Scientist: The target is the transcription regulator PadR N-terminal domain-containing protein from Balneolaceae.

Target sequence: MKLLTRTEEFILLAVWKLRDDAYSIPIQEKLNEITDKDWSLGGIYMPLERLEKRGFLKSQLSDSTPERGGRQKRIYSLTPSGKEALHHAYEVQQAIWQGVPQLLFGGN

Starting binder: DEEEKEIEEEIAEAIEDFREDLEEFLEAIRSLLKDLRELAEDEDGDEEEVKELIEVIVRHVKDFRAIYISFVEKVEELIKEAQ

The predicted pose of the binder on its target:
């Protein structure tokens, strides 16, 4: 399985964290929080489209709901393949970081 | 009367909601068109990336068209209720 890029990981995680509110503006806000960086909406749309084409995300234009002020939004959610890709990325990260915190950051 | 005022307020709210949807759509399109221009001006630009960016823009236009249709239908129903 090909590794997710850092951007792809962040987007998939942001979508997961947002649950039923994973649309463009909240996704942007979540990414800004996670990365301490100003993401443009244009800058997230291309990765979102690519992840959906790869089958890691799915989306639909939601019906109006009172919770969103009656406005329709394109809502993203993870697919089983997207969750599997995140799990793989997490396992690789754990293997790479094994032993590192005690030796590098521990000091003593 | 009270009922007519309430319907007029609902119409005003629908218009304000649509105005916000339109502003968000325009903001997204401006950002995407800027990206498209920058990609097209790059002599080493990837035609596949240009194509993907155009598809994203098309998706936004289609989504906004659906939003516009829903808005028109909502307002038309409210106007009928006021009659």
């Amino acid at each position: 399985m090909k590794l997710l890029t850092r951007t792809e990981e962040f987007i998939l995680l942001a979508v997961w964290k947002l649950r039923d509110d994973a649309y463009s503006i909240p996704i942007q806000e979540k990414l800004n929080e996670i990365t301490d960086k100003d993401w443009s909406l244009g800058g997230i749309y291309m990765p979102l489209e690519r992840l959906e084409k790869r089958g890691f995300l799915k989306s639909q234009l939601s019906d109006s709901t009172p919770e969103r002020g009656g406005r329709q939004k394109r809502i993203y959610s993870l697919t089983p393949s997207g969750k599997e890709a995140l799990h793989h990325a997490y396992e690789v990260q754990q293997a790479i970081w094994q032993g590192v915190p005690q030796l590098l950051f521990g000091g003593n | 009367d009270e009922e007519e005022k309430e319907i007029e307020e609902e119409i005003a709210e629908a218009i304000e909601d649509f105005r916000e949807d339109l502003e968000e759509f325009l903001e997204a399109i401006r950002s995407l068109l800027k990206d498209l221009r920058e990609l097209a001006e790059d002599e080493d630009g990837d035609e596949e990336e240009v194509k993907e960016l155009i598809e994203v823009i098309v998706r936004h236009v289609k989504d906004f068209r659906a939003i516009y249709i829903s808005f028109v239908e909502k307002v038309e129903e409210l106007i009928k209720e006021a009659q």

Colleague: None of these binders has been made or tested, so every structure and binding effect is a prediction.

Scientist: What does D17N do in the first candidate?

Colleague: It is predicted to bind better. Asp17, in the binder's first helix, rests against target Arg71. Asn17 keeps that contact and adds a hydrogen bond to the backbone of target Gly69. An amide can donate a hydrogen bond where a carboxylate cannot, which may explain the gain. D17N enters the parent sequence.

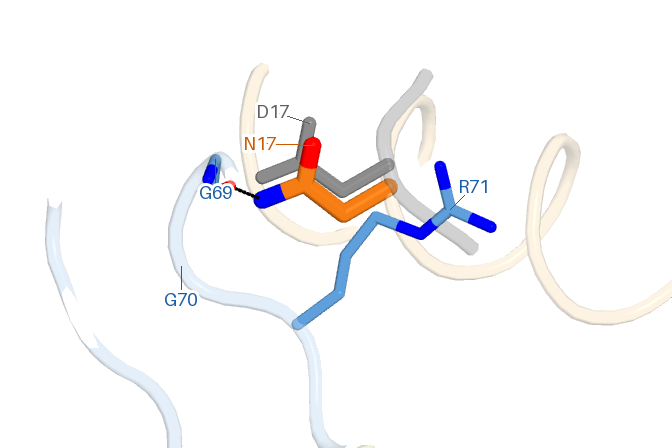
D17N beside target Gly69, Gly70 and Arg71, with the old side chain gray, the new one orange and target residues blue. Dashes in these pictures mark polar contacts in a single prediction; only those that persist from model to model count as bonds in the text.

Scientist: How about E20G, D21E, E49D and R59K together?

Colleague: The ranking is about the same, so the parent sequence stays. In the first helix, positions 20 and 21 give up their salt bridges to target Arg71, but Glu21 gains a hydrogen bond to the target's Gln72 backbone. In the second, Asp49 still pairs with target Arg50, and Lys59 with target Glu49 and Glu52. Gains and losses may offset each other.

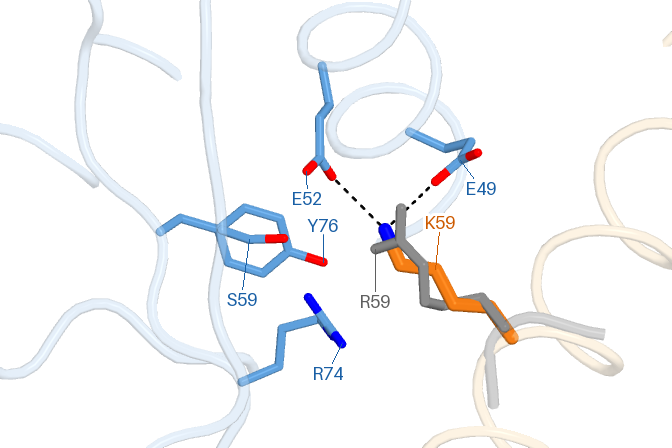
R59K with target Glu49, Glu52, Ser59, Arg74 and Tyr76.

Scientist: And D21K, E24L, S31N and V56T?

Colleague: This candidate ranks far lower, and its placement is too uncertain to read contacts from. In the parent sequence, Asp21 pairs with target Arg71, Glu24 with Arg71 and Lys73, and Ser31 bonds to the target's Gly42 backbone. Second-helix Val56 sits against target Tyr45, Met46 and Glu49. Losing acids beside a basic loop could hurt, as could adding a hydroxyl to a largely nonpolar contact.

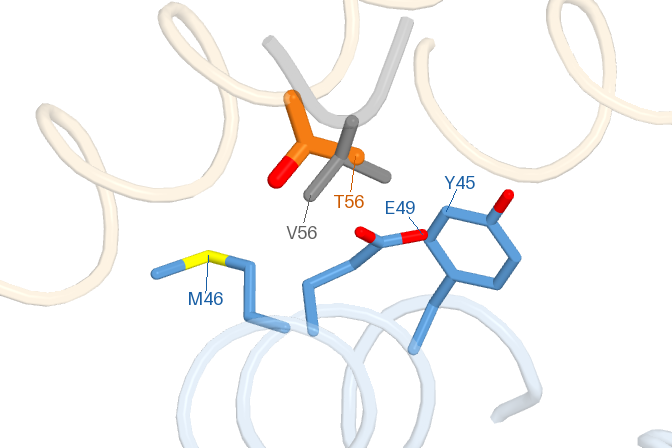
V56T with target Tyr45, Met46 and Glu49.

Scientist: What happens with R59N and D63Q?

Colleague: The predicted effect is strongly negative, with no dependable binding geometry. In the parent's second helix, Arg59 forms salt bridges with target Glu49 and Glu52, while Asp63 touches target Leu61 and pairs with Arg74. Neutral amides cannot form those ion pairs, a plausible cause, though I cannot apportion it between the replacements.

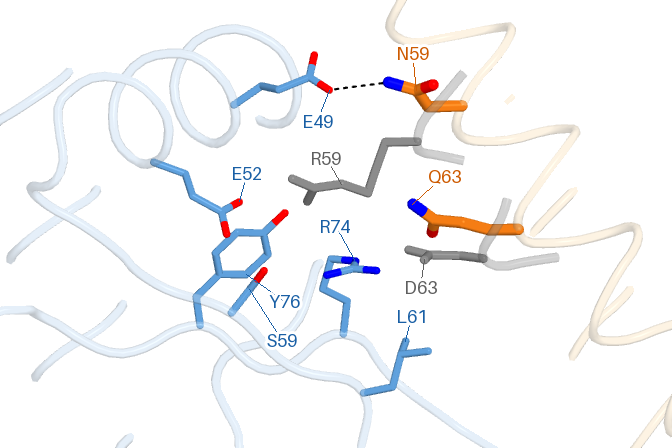
R59N and D63Q with target Glu49, Glu52, Ser59, Leu61, Arg74 and Tyr76.

Scientist: Where do E49Q and I67W lead?

Colleague: To a candidate much less likely to bind, by the model, and one that cannot be reliably positioned. The binder's Glu49 lies against target Met46 and pairs with Arg50, while its Ile67 only grazes target Gln72. Glutamine removes the charge, and tryptophan may be too bulky. Either could be responsible.

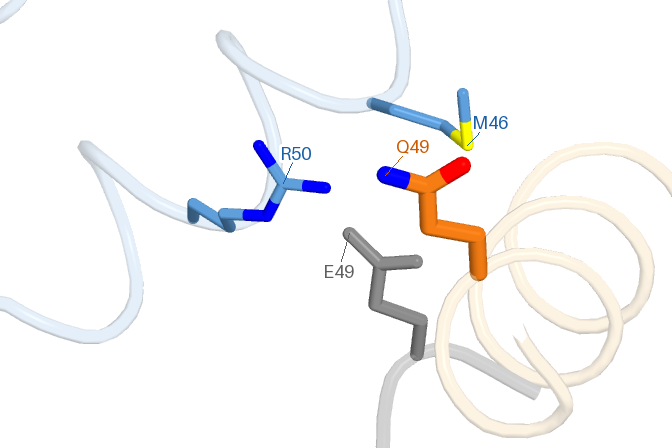
E49Q with target Met46 and Arg50.

Scientist: Next is E24Q with D63E.

Colleague: It ranks far lower, again without a trustworthy arrangement. Gln24 lacks the charge that pairs the binder's Glu24 with target Arg71 and Lys73. Glu63 remains acidic but is longer than the aspartate that meets target Arg74. Charge at one site or reach at the other may matter.

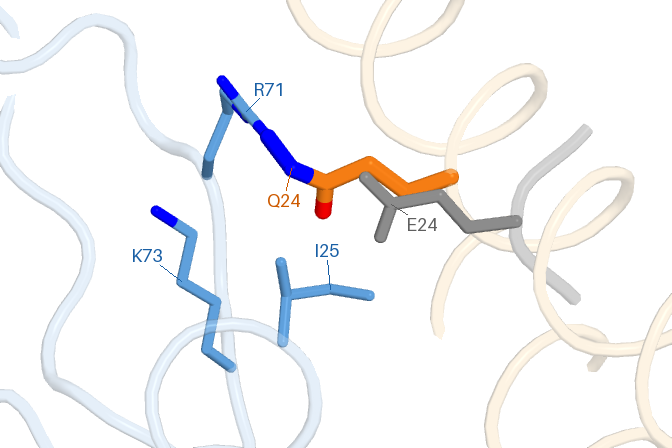
E24Q with target Ile25, Arg71 and Lys73.

Scientist: What about E24L with D35M?

Colleague: That candidate is predicted to bind worse. Leu24 touches target Ile25 in place of the salt bridges to Arg71 and Lys73. First-helix Asp35 only brushes target Gly42 and Gly43, whereas Met35 settles against Gly42 and Met46. The binder's Ser70 also loses its hydrogen bond to target Gln72. The added nonpolar contact apparently does not repay the polar losses.

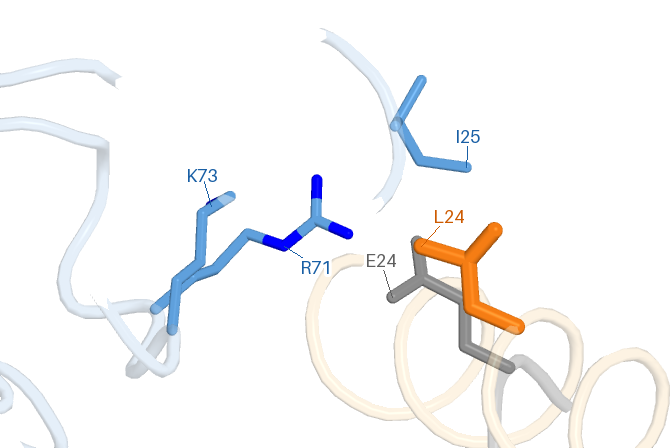
E24L with target Ile25, Arg71 and Lys73.

Scientist: And E24S with R59N?

Colleague: The predicted effect is large and negative. Ser24 hardly reaches target Arg71 and Lys73. Asn59 makes a hydrogen bond to target Glu49 where arginine made salt bridges, and the binder's own Glu49 loses its pairing with target Arg50. Short, neutral side chains seem poor substitutes at these charged sites. D17N is still the only replacement carried forward.

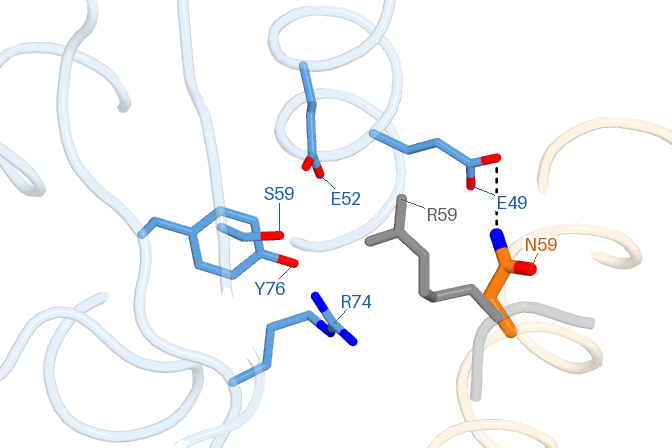
R59N with target Glu49, Glu52, Ser59, Arg74 and Tyr76.

Scientist: How do L53Y and H60N fare?

Colleague: The candidate ranks higher and becomes the parent sequence. Both are in the second helix. Tyr53 rests on target Met46, as leucine does. Asn60 keeps histidine's contact with target Tyr45 and adds a hydrogen bond to it. The binder's Ser31 also gains a bond to the target's Leu41 backbone, and its Leu32 meets target Gly42. The new hydrogen bonds may help, but neither replacement is tested alone.

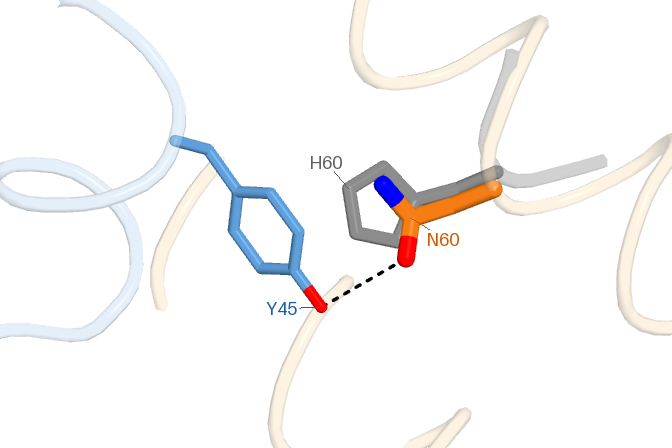
H60N with target Tyr45.

Scientist: What do E55K and V58I do?

Colleague: The predicted effect is neutral, and neither is kept. Second-helix Glu55 pairs with target Lys53 but sits near the like-charged target Glu49. Lys55 removes that repulsion but now lies near Lys53, perhaps trading one conflict for another. Position 58 has no lasting contact with the target as valine or isoleucine.

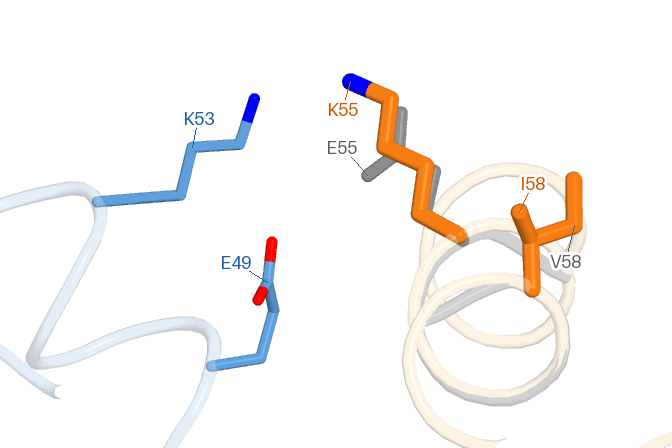
E55K and V58I with target Glu49 and Lys53.

Scientist: And E49D by itself?

Colleague: It ranks about level with the parent sequence, which stays. The binder's Asp49 pairs with target Arg50 just as glutamate does, so this site seems to accept an acid of either length.

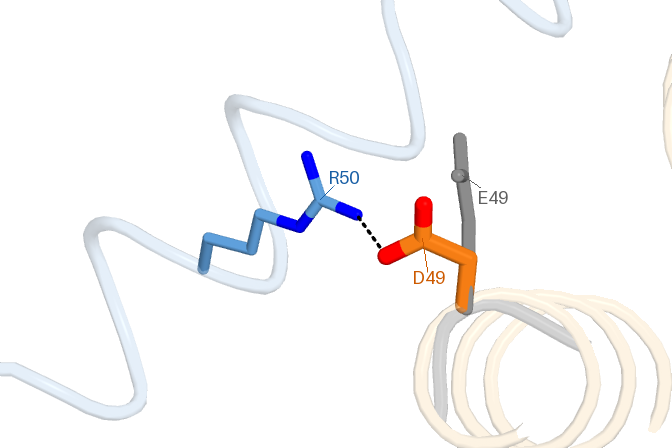
E49D with target Arg50.

Scientist: What about E55Y?

Colleague: Predicted binding is essentially unchanged, so it is not adopted. Tyr55 leans against target Glu49, removing both the repulsion there and the salt bridge to target Lys53. The binder's Glu52 also loses touch with target Met46. These changes may roughly cancel.

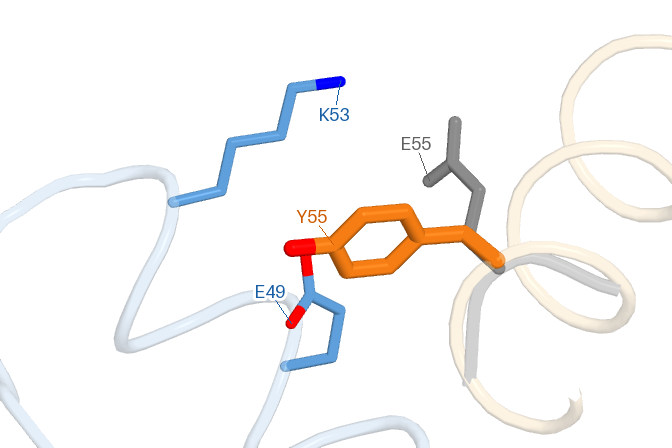
E55Y with target Glu49 and Lys53.

Scientist: Now take E20D, E24L, E52V and D63E.

Colleague: By the model, this candidate is far less likely to bind, and its position is unresolved. Leu24 removes the acid facing target Arg71 and Lys73. Valine replaces the binder's second-helix Glu52, which touches target Met46 and pairs with Arg50. The acids at 20 and 63, partners of target Arg71 and Arg74, change length. Lost charge pairing is a likely contributor.

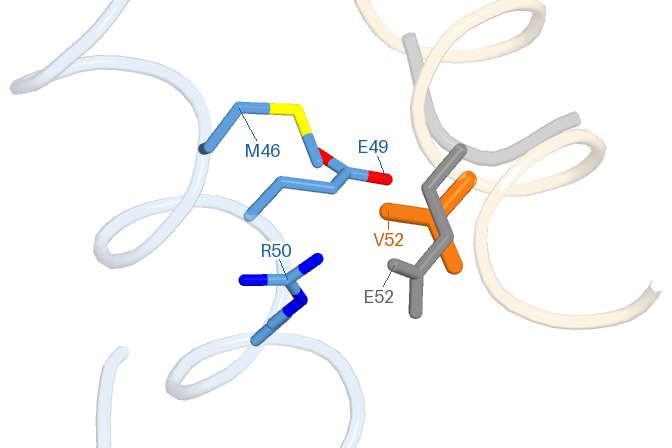
E52V with target Met46, Glu49 and Arg50.

Scientist: What does D35N do?

Colleague: It makes no real difference to the ranking and is left out. The binder's Asp35 skims target Ser40, Gly42 and Gly43, while Asn35 sits more firmly against Gly42. The charge here appears dispensable.

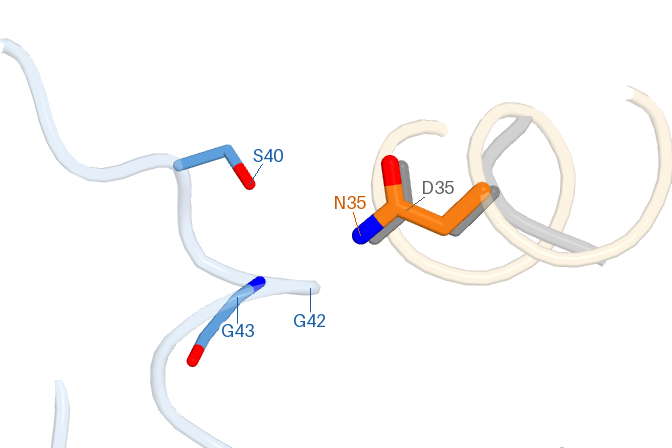
D35N with target Ser40, Gly42 and Gly43.

Scientist: And S31T with V56I?

Colleague: The candidate is about as likely to bind, by the model, so the parent sequence stands. Thr31 keeps the hydrogen bond to the target's Gly42 backbone, loses the one to Leu41 and touches Ser40. Ile56 meets target Tyr45, Met46 and Glu49, as valine does, while the binder's Asn60 loses its hydrogen bond to Tyr45. The larger side chains seem to fit without a net benefit.

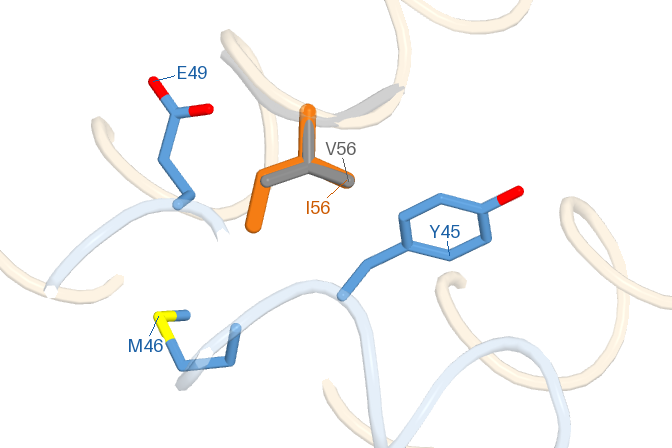
V56I with target Tyr45, Met46 and Glu49.

Scientist: What comes of E55K, V56I, V58K and S70T?

Colleague: The predicted effect is positive, and all four join the parent sequence. This time Lys55 lies against target Glu49 and forms a salt bridge, turning a repulsion into an attraction. Ile56 keeps valine's partners, Lys58 makes no steady target contact, and second-helix Thr70 preserves serine's hydrogen bond to target Gln72. The new ion pair may contribute, but E55K and V56I each appear in earlier neutral candidates, so no single replacement earns the credit.

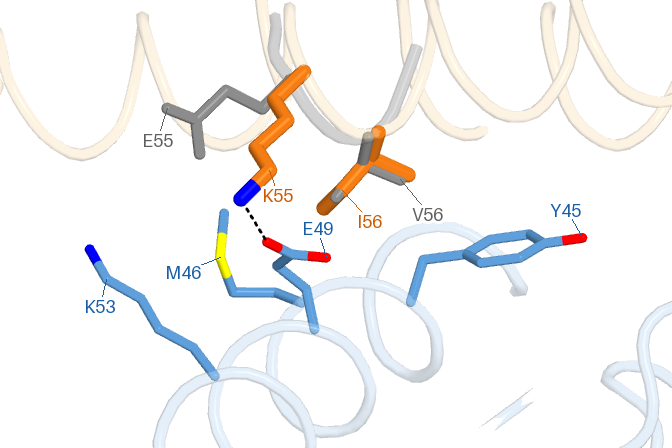
V56I and E55K with target Tyr45, Met46, Glu49 and Lys53.

Scientist: How about D21E, E27V, E49P and T70V?

Colleague: This candidate ranks lower. Glu21 keeps aspartate's pairing with target Lys73 and bonds to the Gln72 backbone, but loses the salt bridge to Arg71. First-helix position 27 only grazes target Leu41 either way, and the binder's position 49 stays marginal. Val70 lacks the hydroxyl that bonds to target Gln72. That loss may matter, and Pro49 could strain the second helix.

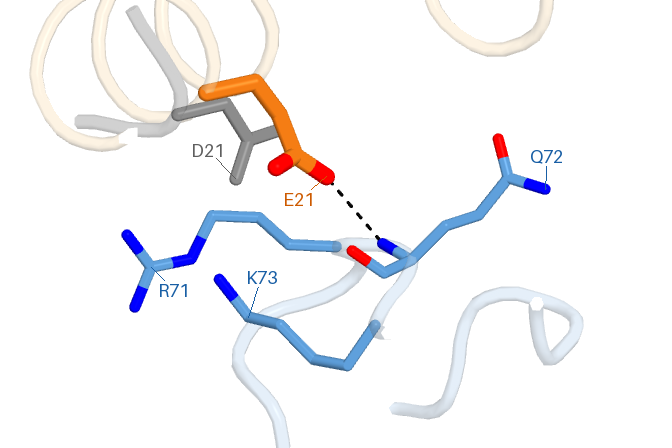
D21E with target Arg71, Gln72 and Lys73.

Scientist: And E49D with E76K?

Colleague: The ranking scarcely moves, and neither is kept. In this parent sequence, the binder's Glu49 only brushes target Met46 and Arg50, whereas Asp49 forms a salt bridge with Arg50. Position 76, late in the second helix, has no persistent target contact before or after. The contacts don't explain why the added bridge brings no gain.

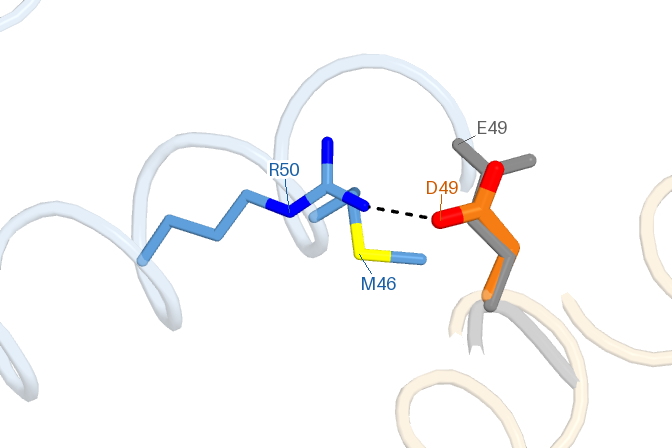
E49D with target Met46 and Arg50.

Scientist: What about E20R, E52R, Y53R and I67L?

Colleague: It is predicted to bind much worse. Arg20 puts a positive charge beside target Arg71, where there was a salt bridge. Arg52 pairs with target Glu49, but gives up the bridge to Arg50 and sits near both Arg50 and Lys53. Arg53 still touches target Met46, Leu67 remains at the fringe of target Gln72, and the binder's Lys55 loses its close fit against target Glu49. Repulsion is the likeliest explanation.

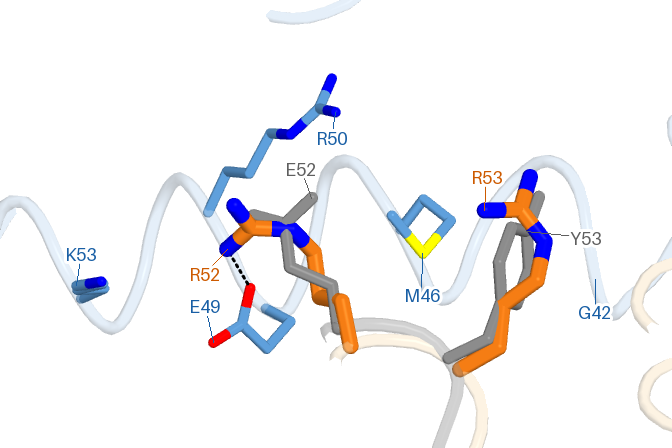
E52R and Y53R with target Gly42, Met46, Glu49, Arg50 and Lys53.

Scientist: Which design is best overall?

Colleague: The parent sequence carrying D17N, L53Y, E55K, V56I, V58K, H60N and S70T. It ranks far higher than the start, and its interface is predicted with confidence.

Final binder: DEEEKEIEEEIAEAIENFREDLEEFLEAIRSLLKDLRELAEDEDGDEEEVKEYIKIIKRNVKDFRAIYITFVEKVEELIKEAQ

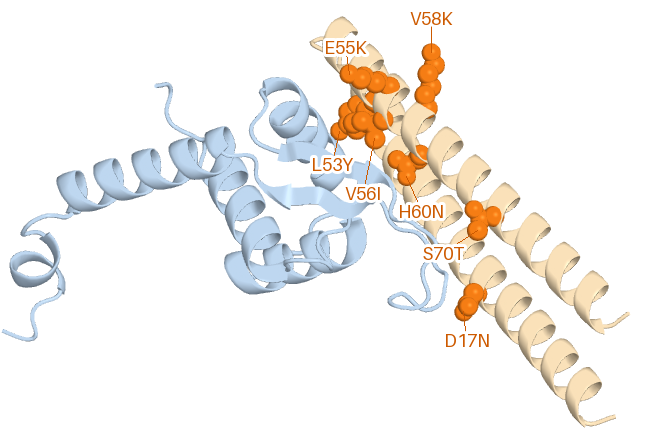
The final complex, with the target pale blue, the binder pale orange and side chains that differ from the start as orange spheres.

Scientist: So what does this target want from a binder?

Colleague: The predictions favor acids facing its basic residues: binder Glu20, Asp21 and Glu24 at the loop bearing Arg71 and Lys73, binder Glu52 at Arg50, and binder Asp63 at Arg74. Every candidate replacing Glu24 or Asp63 ranks lower, though always alongside other replacements. The target's Glu49 and Glu52 suit long, positive side chains, such as binder Lys55 and Arg59.

Around target Tyr45 and Met46, the predictions favor nonpolar or aromatic side chains at binder positions 32, 53 and 56. Small polar groups supply hydrogen bonds: Asn60 to target Tyr45, Ser31 to the target's Leu41 and Gly42 backbone, and Thr70 to target Gln72. At binder position 17, beside the Arg71 loop, asparagine is preferred over aspartate, the only gain traced to a single replacement.

They argue against positive charges beside target Arg71 or Arg50, and against exchanging the salt bridges at binder positions 24 and 59 for neutral contacts. Proline in the second helix and a bulky residue at 67 are also suspect, though neither is tested alone.